An exposed stretch of strand and loop poses an awkward chemical problem: a binder has to cover nonpolar side chains while satisfying the backbone groups and charges that lie among them. The site studied here belongs to a TonB-dependent receptor plug domain-containing protein from Prolixibacteraceae, and the binder was a 124-residue nanobody. All structures and binding outcomes were computed, not measured.

Target sequence: MAANKESKPENTSTNTTAPTQLSGEVIDKNTNETLVGVKVTIDGTDKVAYTDFDGKYRFDNLKPGKYKLTASYISYENSTVENILLTPKANEVDFSLKNSN

Starting nanobody: QVQLVESGGGLVQAGGSLRLSCAASGFTFSLRTMAWFRRAPGKEREFVAAIKLSNGATFYTDSVKGRFTISRDHAKNTVSLQMNSLRPEDTAVYYCAASELGYLTDDAEAYDYWGQGTRVTVSA

Numbering runs sequentially along each chain and follows no antibody scheme. In the starting model, the nanobody's CDR3 lay along target residues Val81 to Leu85, CDR2 reached the loop around target Lys89, and framework Phe47 rested on target Leu85. Each mutant was built from and compared with the template, meaning the best design up to that point.

## Mutant 1: L104Q and D106A

Both substitutions fell in CDR3. Leu104 had paired backbone to backbone with target Leu85, Asp106 had formed a salt bridge with target Lys66, and both had rested against Leu85. Taken together, L104Q and D106A appeared to strongly disfavor predicted binding. No reliable docking emerged. Lost nonpolar contact, lost charge pairing or both could have been responsible.

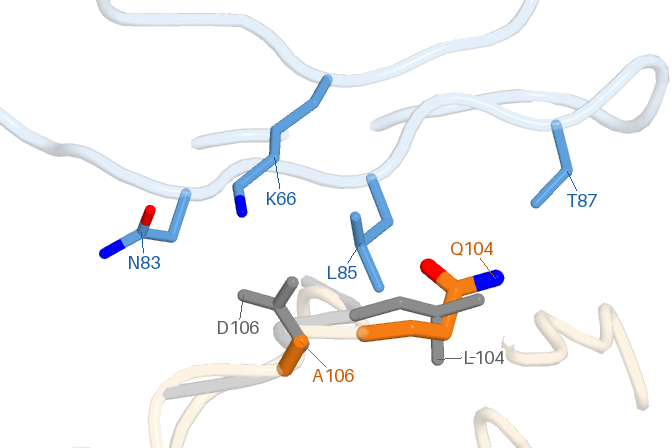
L104Q and D106A laid onto the template's pose near target Lys66 and Leu85, with old side chains gray, new ones orange and target residues blue. Here and below, any dashes link polar atoms that lie close in one sampled model; the text follows the consensus of the predictions, so the two can differ.

## Mutant 2: L104S

L104S changed only the leucine lying against target Leu85. Per the model, it probably impaired recognition severely, and the nanobody's placement became uncertain. Serine can make the same backbone hydrogen bond, which suggested that the bond needed the support of leucine's side chain.

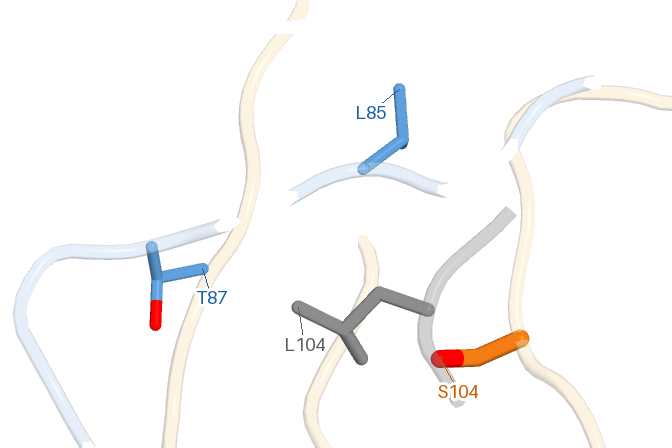
L104S overlaid on the template's pose, beside target Leu85 and Thr87.

## Mutant 3: T105K

T105K replaced the CDR3 threonine that hydrogen-bonded to the backbone of target Asn83. Set against the template, its predicted binding was far inferior. No dependable complex was obtained. A long, flexible lysine probably could not reproduce the close approach of a hydroxyl to the target backbone.

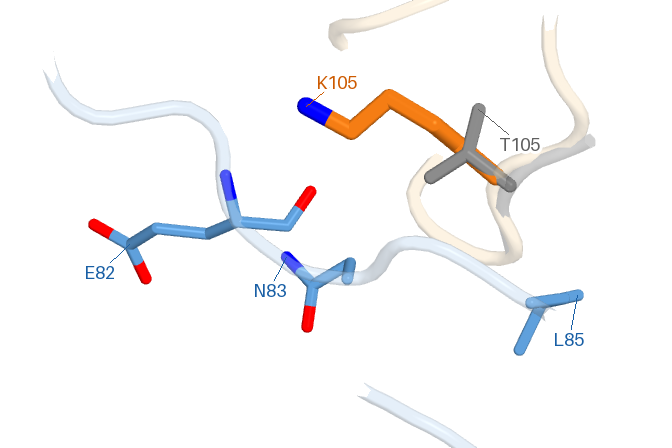
T105K laid onto the template's pose near target Glu82, Asn83 and Leu85.

## Mutant 4: A57H

In CDR2, A57H put a ring where alanine's methyl had met target Lys89. The mutant was expected to bind much less tightly than the template. Its contacts could not be assigned, but histidine may have been too bulky to fit beside the target loop.

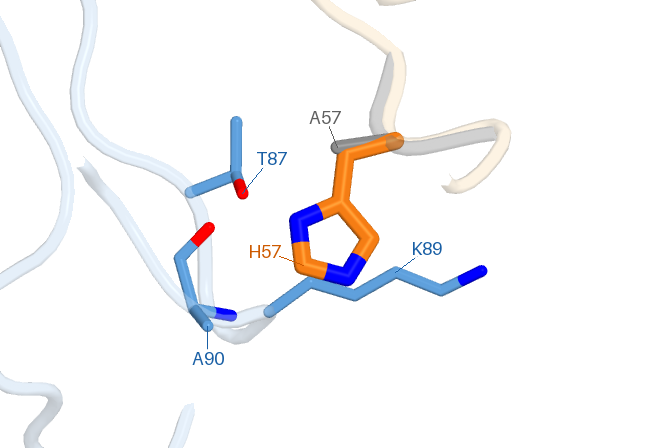
A57H overlaid on the template's pose, with target Thr87, Lys89 and Ala90.

## Mutant 5: G56N and F59I

These CDR2 substitutions replaced Gly56, which grazed target Lys89, and Phe59, which leaned on target Leu85. As a pair, they appeared to weigh heavily against binding in the model, which gave no trustworthy arrangement. The cost could have come from losing glycine's backbone freedom or phenylalanine's broad face.

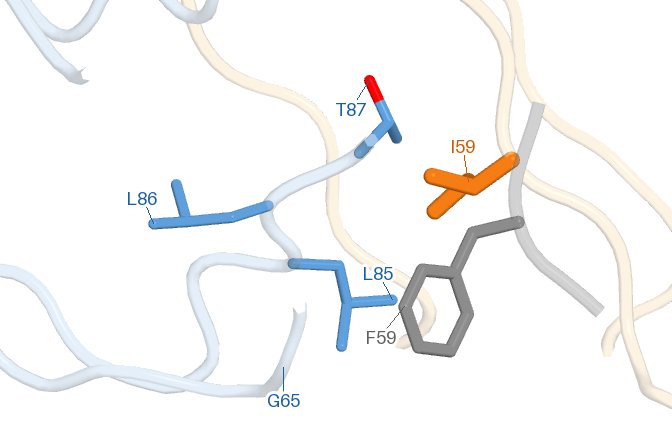
F59I with target Gly65, Leu85, Leu86 and Thr87.

## Mutant 6: N55Y and L104Y

Tyrosines replaced CDR2 Asn55, which had a backbone hydrogen bond to target Lys89, and CDR3 Leu104, the partner of target Leu85. Per the model, the pair probably did great harm to recognition. The binding mode was unresolved. Either ring might have crowded the interface, and their effects could not be separated.

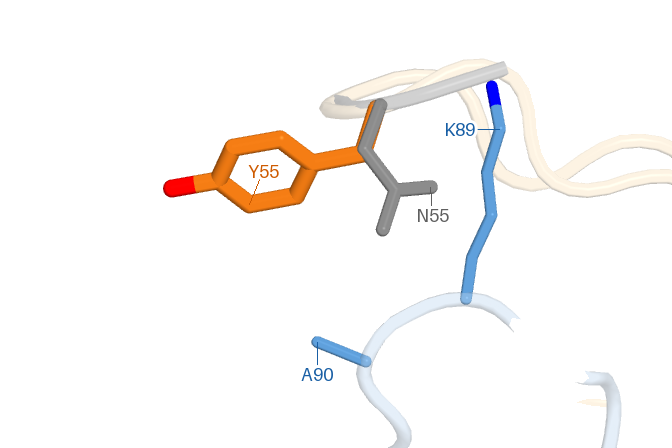
N55Y laid onto the template's pose beside target Lys89 and Ala90.

## Mutant 7: A57Q and L104V

A57Q lengthened the side chain facing target Lys89, while L104V shortened the one on target Leu85. Compared with the template, computed binding was far inferior, with no convincing placement. Glutamine may have needed too much room, or valine may have lacked leucine's reach.

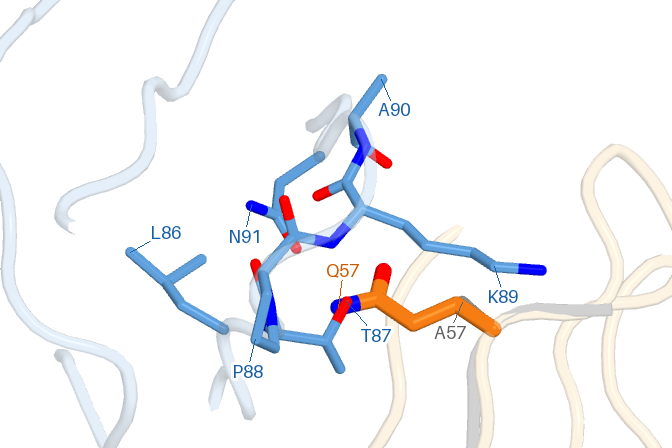
A57Q overlaid on the template's pose along target Leu86 to Asn91.

## Mutant 8: T105Q

T105Q offered an amide in place of the threonine bonded to the backbone of target Asn83. The mutant was predicted to bind far more weakly than the template, and its orientation was uncertain. Glutamine can hydrogen-bond, so, as with lysine, excess length seemed the likelier fault.

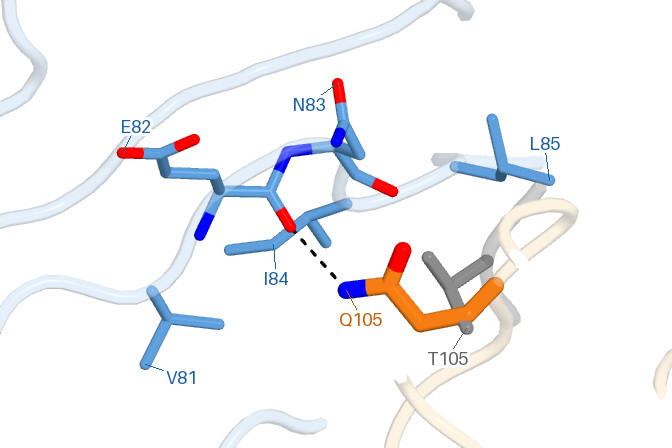
T105Q alongside target Val81 to Leu85.

## Mutant 9: A57G

A57G removed the CDR2 methyl group that sat against target Lys89. Taken on its own, it appeared to favor predicted binding, and this mutant became the template. Gly57 only brushed target Thr87 and Lys89, but packing appeared elsewhere: binder Asn55 on target Lys89, binder Phe59 on target Gly65, and binder Leu104 on target Thr87. A smaller, more flexible residue probably let the surrounding surface settle closer.

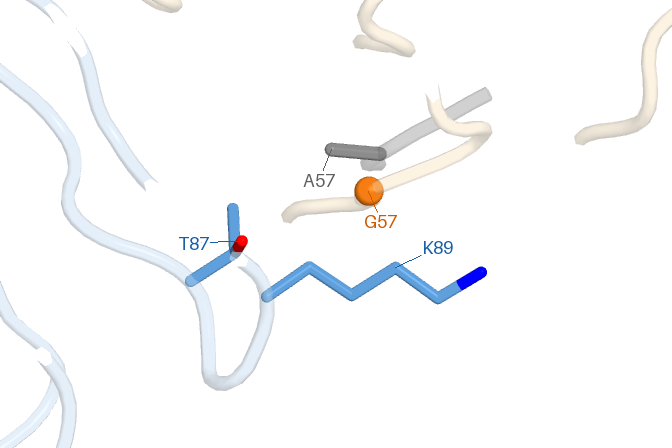
A57G beside target Thr87 and Lys89.

## Mutant 10: L104Y

L104Y was now made alone, replacing a leucine that touched both Leu85 and Thr87 of the target. Per the model, it probably impaired recognition sharply. No reliable interface remained to inspect. The larger ring may have prevented the backbones from approaching closely enough to pair.

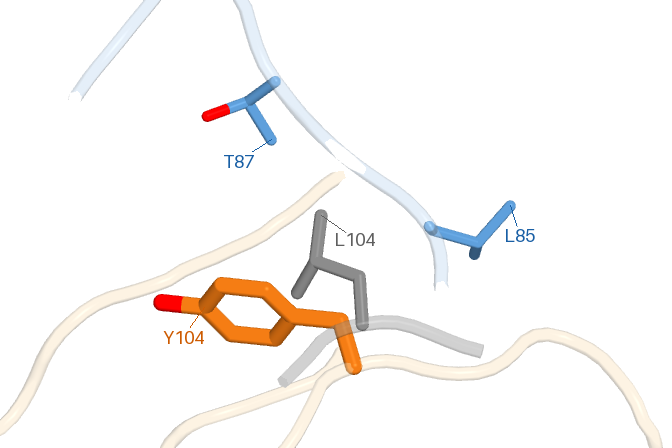
L104Y with target Leu85 and Thr87.

## Mutant 11: G57P

G57P replaced the glycine that lightly touched target Thr87 and Lys89. Set against the template, its modelled binding was far inferior, without a credible docking. Proline adds bulk and restricts the backbone, and either could have kept CDR2 from fitting the target loop.

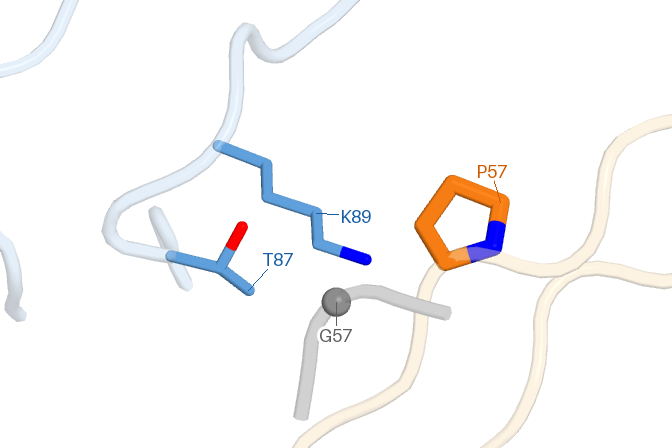
G57P near target Thr87 and Lys89.

## Mutant 12: T58A

T58A trimmed a CDR2 threonine that made marginal contact with target Thr87. The mutant was expected to bind more tightly than the template and replaced it, carrying A57G along. Ala58 still only skimmed Thr87, so the contacts did not explain the gain.

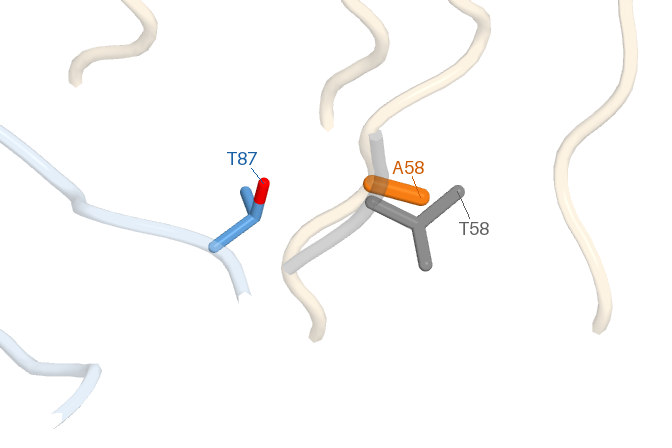
T58A next to target Thr87.

## Mutant 13: K52I and G102K

K52I removed a CDR2 charge that grazed target Ala90, Asn91 and Glu92, while G102K added one in CDR3, where glycine had scarcely reached Glu92. Taken together, they appeared to favor computed binding, and both joined the template.

Lys102 lay against target Glu92 and formed salt bridges with it and Asp94, whereas Ile52 made only faint contact with target Thr87, Ala90 and Asn91. The nanobody shifted, and its Asp107 lost its packing against target Asn83. Charge pairing with the acidic patch was a plausible reason for the gain, although neither substitution was tested alone.

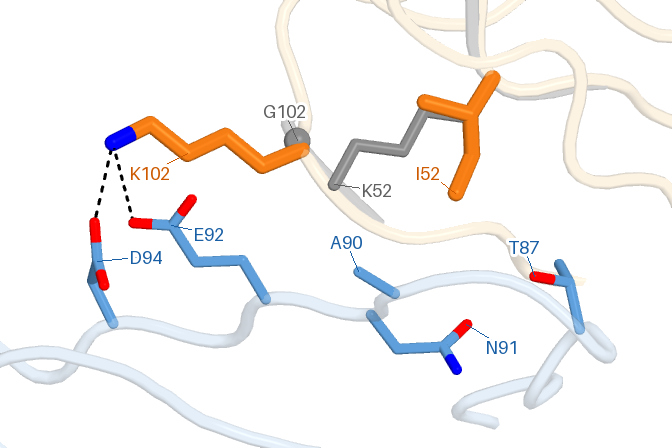
K52I and G102K, with the previous binder laid onto the new pose, near target Thr87, Asn91, Glu92 and Asp94.

## Mutant 14: L104Y

L104Y was repeated on the updated template, where Leu104 still paired with target Leu85 and contacted Thr87. Per the model, recognition probably suffered severely again, and no well-defined complex emerged. The intervening changes had apparently made no room for tyrosine.

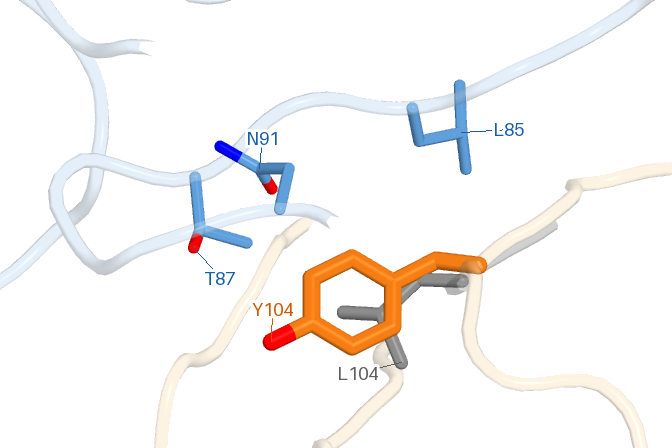
L104Y among target Leu85, Thr87 and Asn91.

## Mutant 15: S30R and E100L

S30R in CDR1 and E100L in CDR3 altered residues with no persistent target contact. Predicted binding was about the same as for the template, which was kept. The pose moved, but neither new side chain engaged the target consistently, probably explaining why such different chemistry mattered so little.

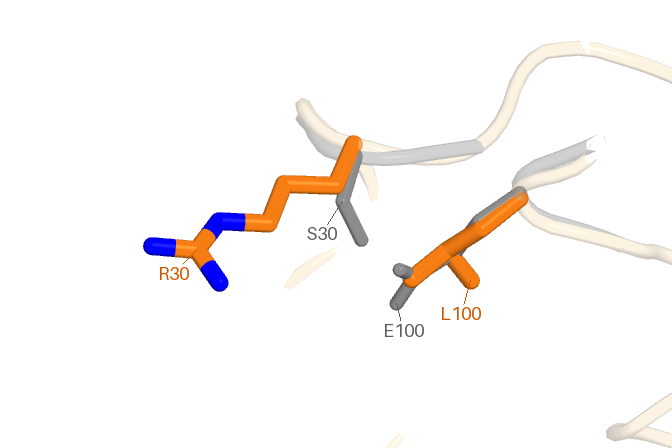
S30R and E100L, with the previous binder laid onto the new pose and no target residue near enough to draw.

## Mutant 16: T105S

T105S removed a methyl from the threonine bonded to target Asn83. The mutant was expected to bind about as well as the template and was not carried forward. Ser105 retained the hydrogen bond to the Asn83 backbone. A shift in pose added packing of binder Tyr60, Asp106 and Asp107 against target Ser13, Lys66 and Asn83, respectively, without clear benefit. Given the lysine and glutamine results, a short hydroxyl-bearing side chain seemed to be what mattered.

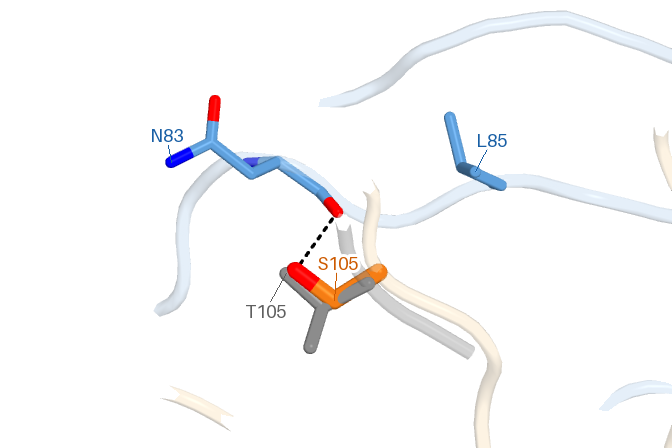
T105S beside target Asn83 and Leu85.

## Mutant 17: A58S

A58S added a hydroxyl to the alanine now brushing target Thr87 and Pro88. Taken on its own, it appeared binding-neutral in the model, and the template stood. Ser58 kept the same light contacts. Since serine matched alanine, threonine's earlier disadvantage may have come from its branching more than its polarity.

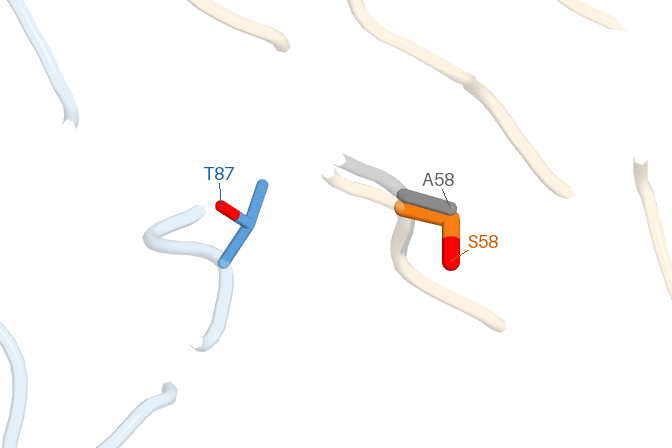
A58S near target Thr87.

## Mutant 18: Y103I

Y103I replaced the CDR3 ring that covered target Val81, Ile84 and Val93. Per the model, it probably impaired recognition greatly, leaving the nanobody without a reliable position. Although hydrophobic, isoleucine likely lacked the breadth to span that patch.

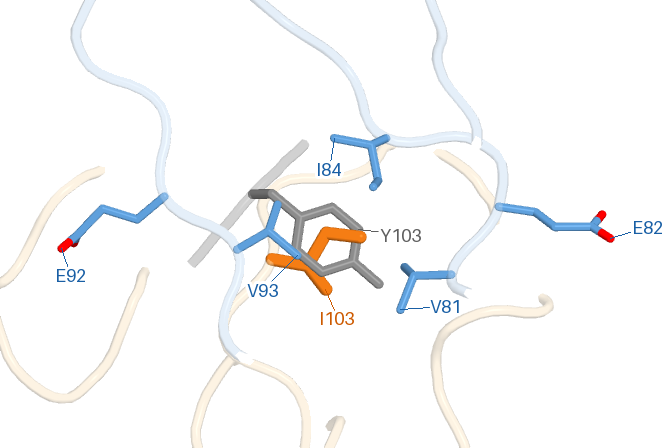
Y103I with target Val81, Ile84 and Val93.

## Mutant 19: D106M

D106M put a neutral side chain where aspartate had paired with target Lys66 and touched target Leu85. Set against the template, its predicted binding was inferior. Met106 kept the Leu85 contact but lost the salt bridge, suggesting that packing could not replace the charge.

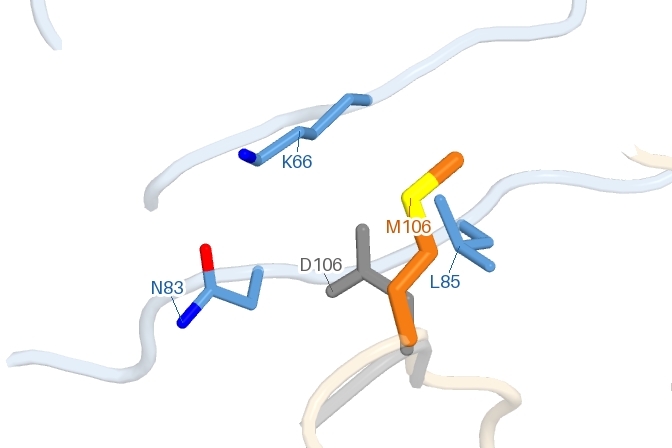
D106M beside target Lys66, Asn83 and Leu85.

## The resulting design

Mutant 13 was the best overall, carrying K52I, A57G, T58A and G102K. Its predicted binding was far better than that of the starting nanobody, and its interface was modelled with confidence.

Final nanobody: QVQLVESGGGLVQAGGSLRLSCAASGFTFSLRTMAWFRRAPGKEREFVAAIILSNGGAFYTDSVKGRFTISRDHAKNTVSLQMNSLRPEDTAVYYCAASELKYLTDDAEAYDYWGQGTRVTVSA

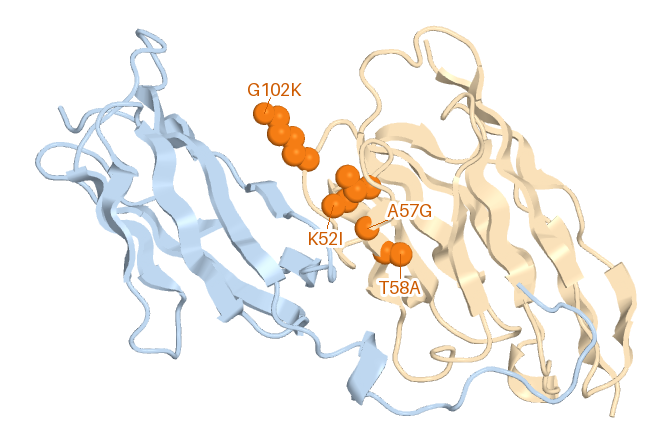
The whole final complex, with the target pale blue, the binder pale orange and side chains that differ from the start as orange spheres.

## What this target wants from a binder

The predictions favored an interface carried by CDR3 positions 103 to 106. That meant a broad aromatic residue, Tyr103, over target Val81, Ile84 and Val93, followed by Leu104 pairing with the backbone of target Leu85 and resting on Leu85 and Thr87. Position 105 suited threonine or serine, bonded to the backbone of target Asn83, and position 106 suited aspartate opposite target Lys66. Binder Lys102, facing target Glu92 and Asp94, was favored in combination with Ile52.

In CDR2, the predictions preferred glycine at 57 and alanine or serine at 58, beside the target loop. Binder Asn55 hydrogen-bonded to that loop at Lys89 and Ala90, and binder Phe47 and Phe59 helped cover target Leu85, though none of these three was changed alone.

The predictions argued against shrinking or enlarging Leu104 to serine or tyrosine, trading the ring at 103 for isoleucine, placing long side chains at 105, neutralizing 106, and introducing bulk or proline at 57.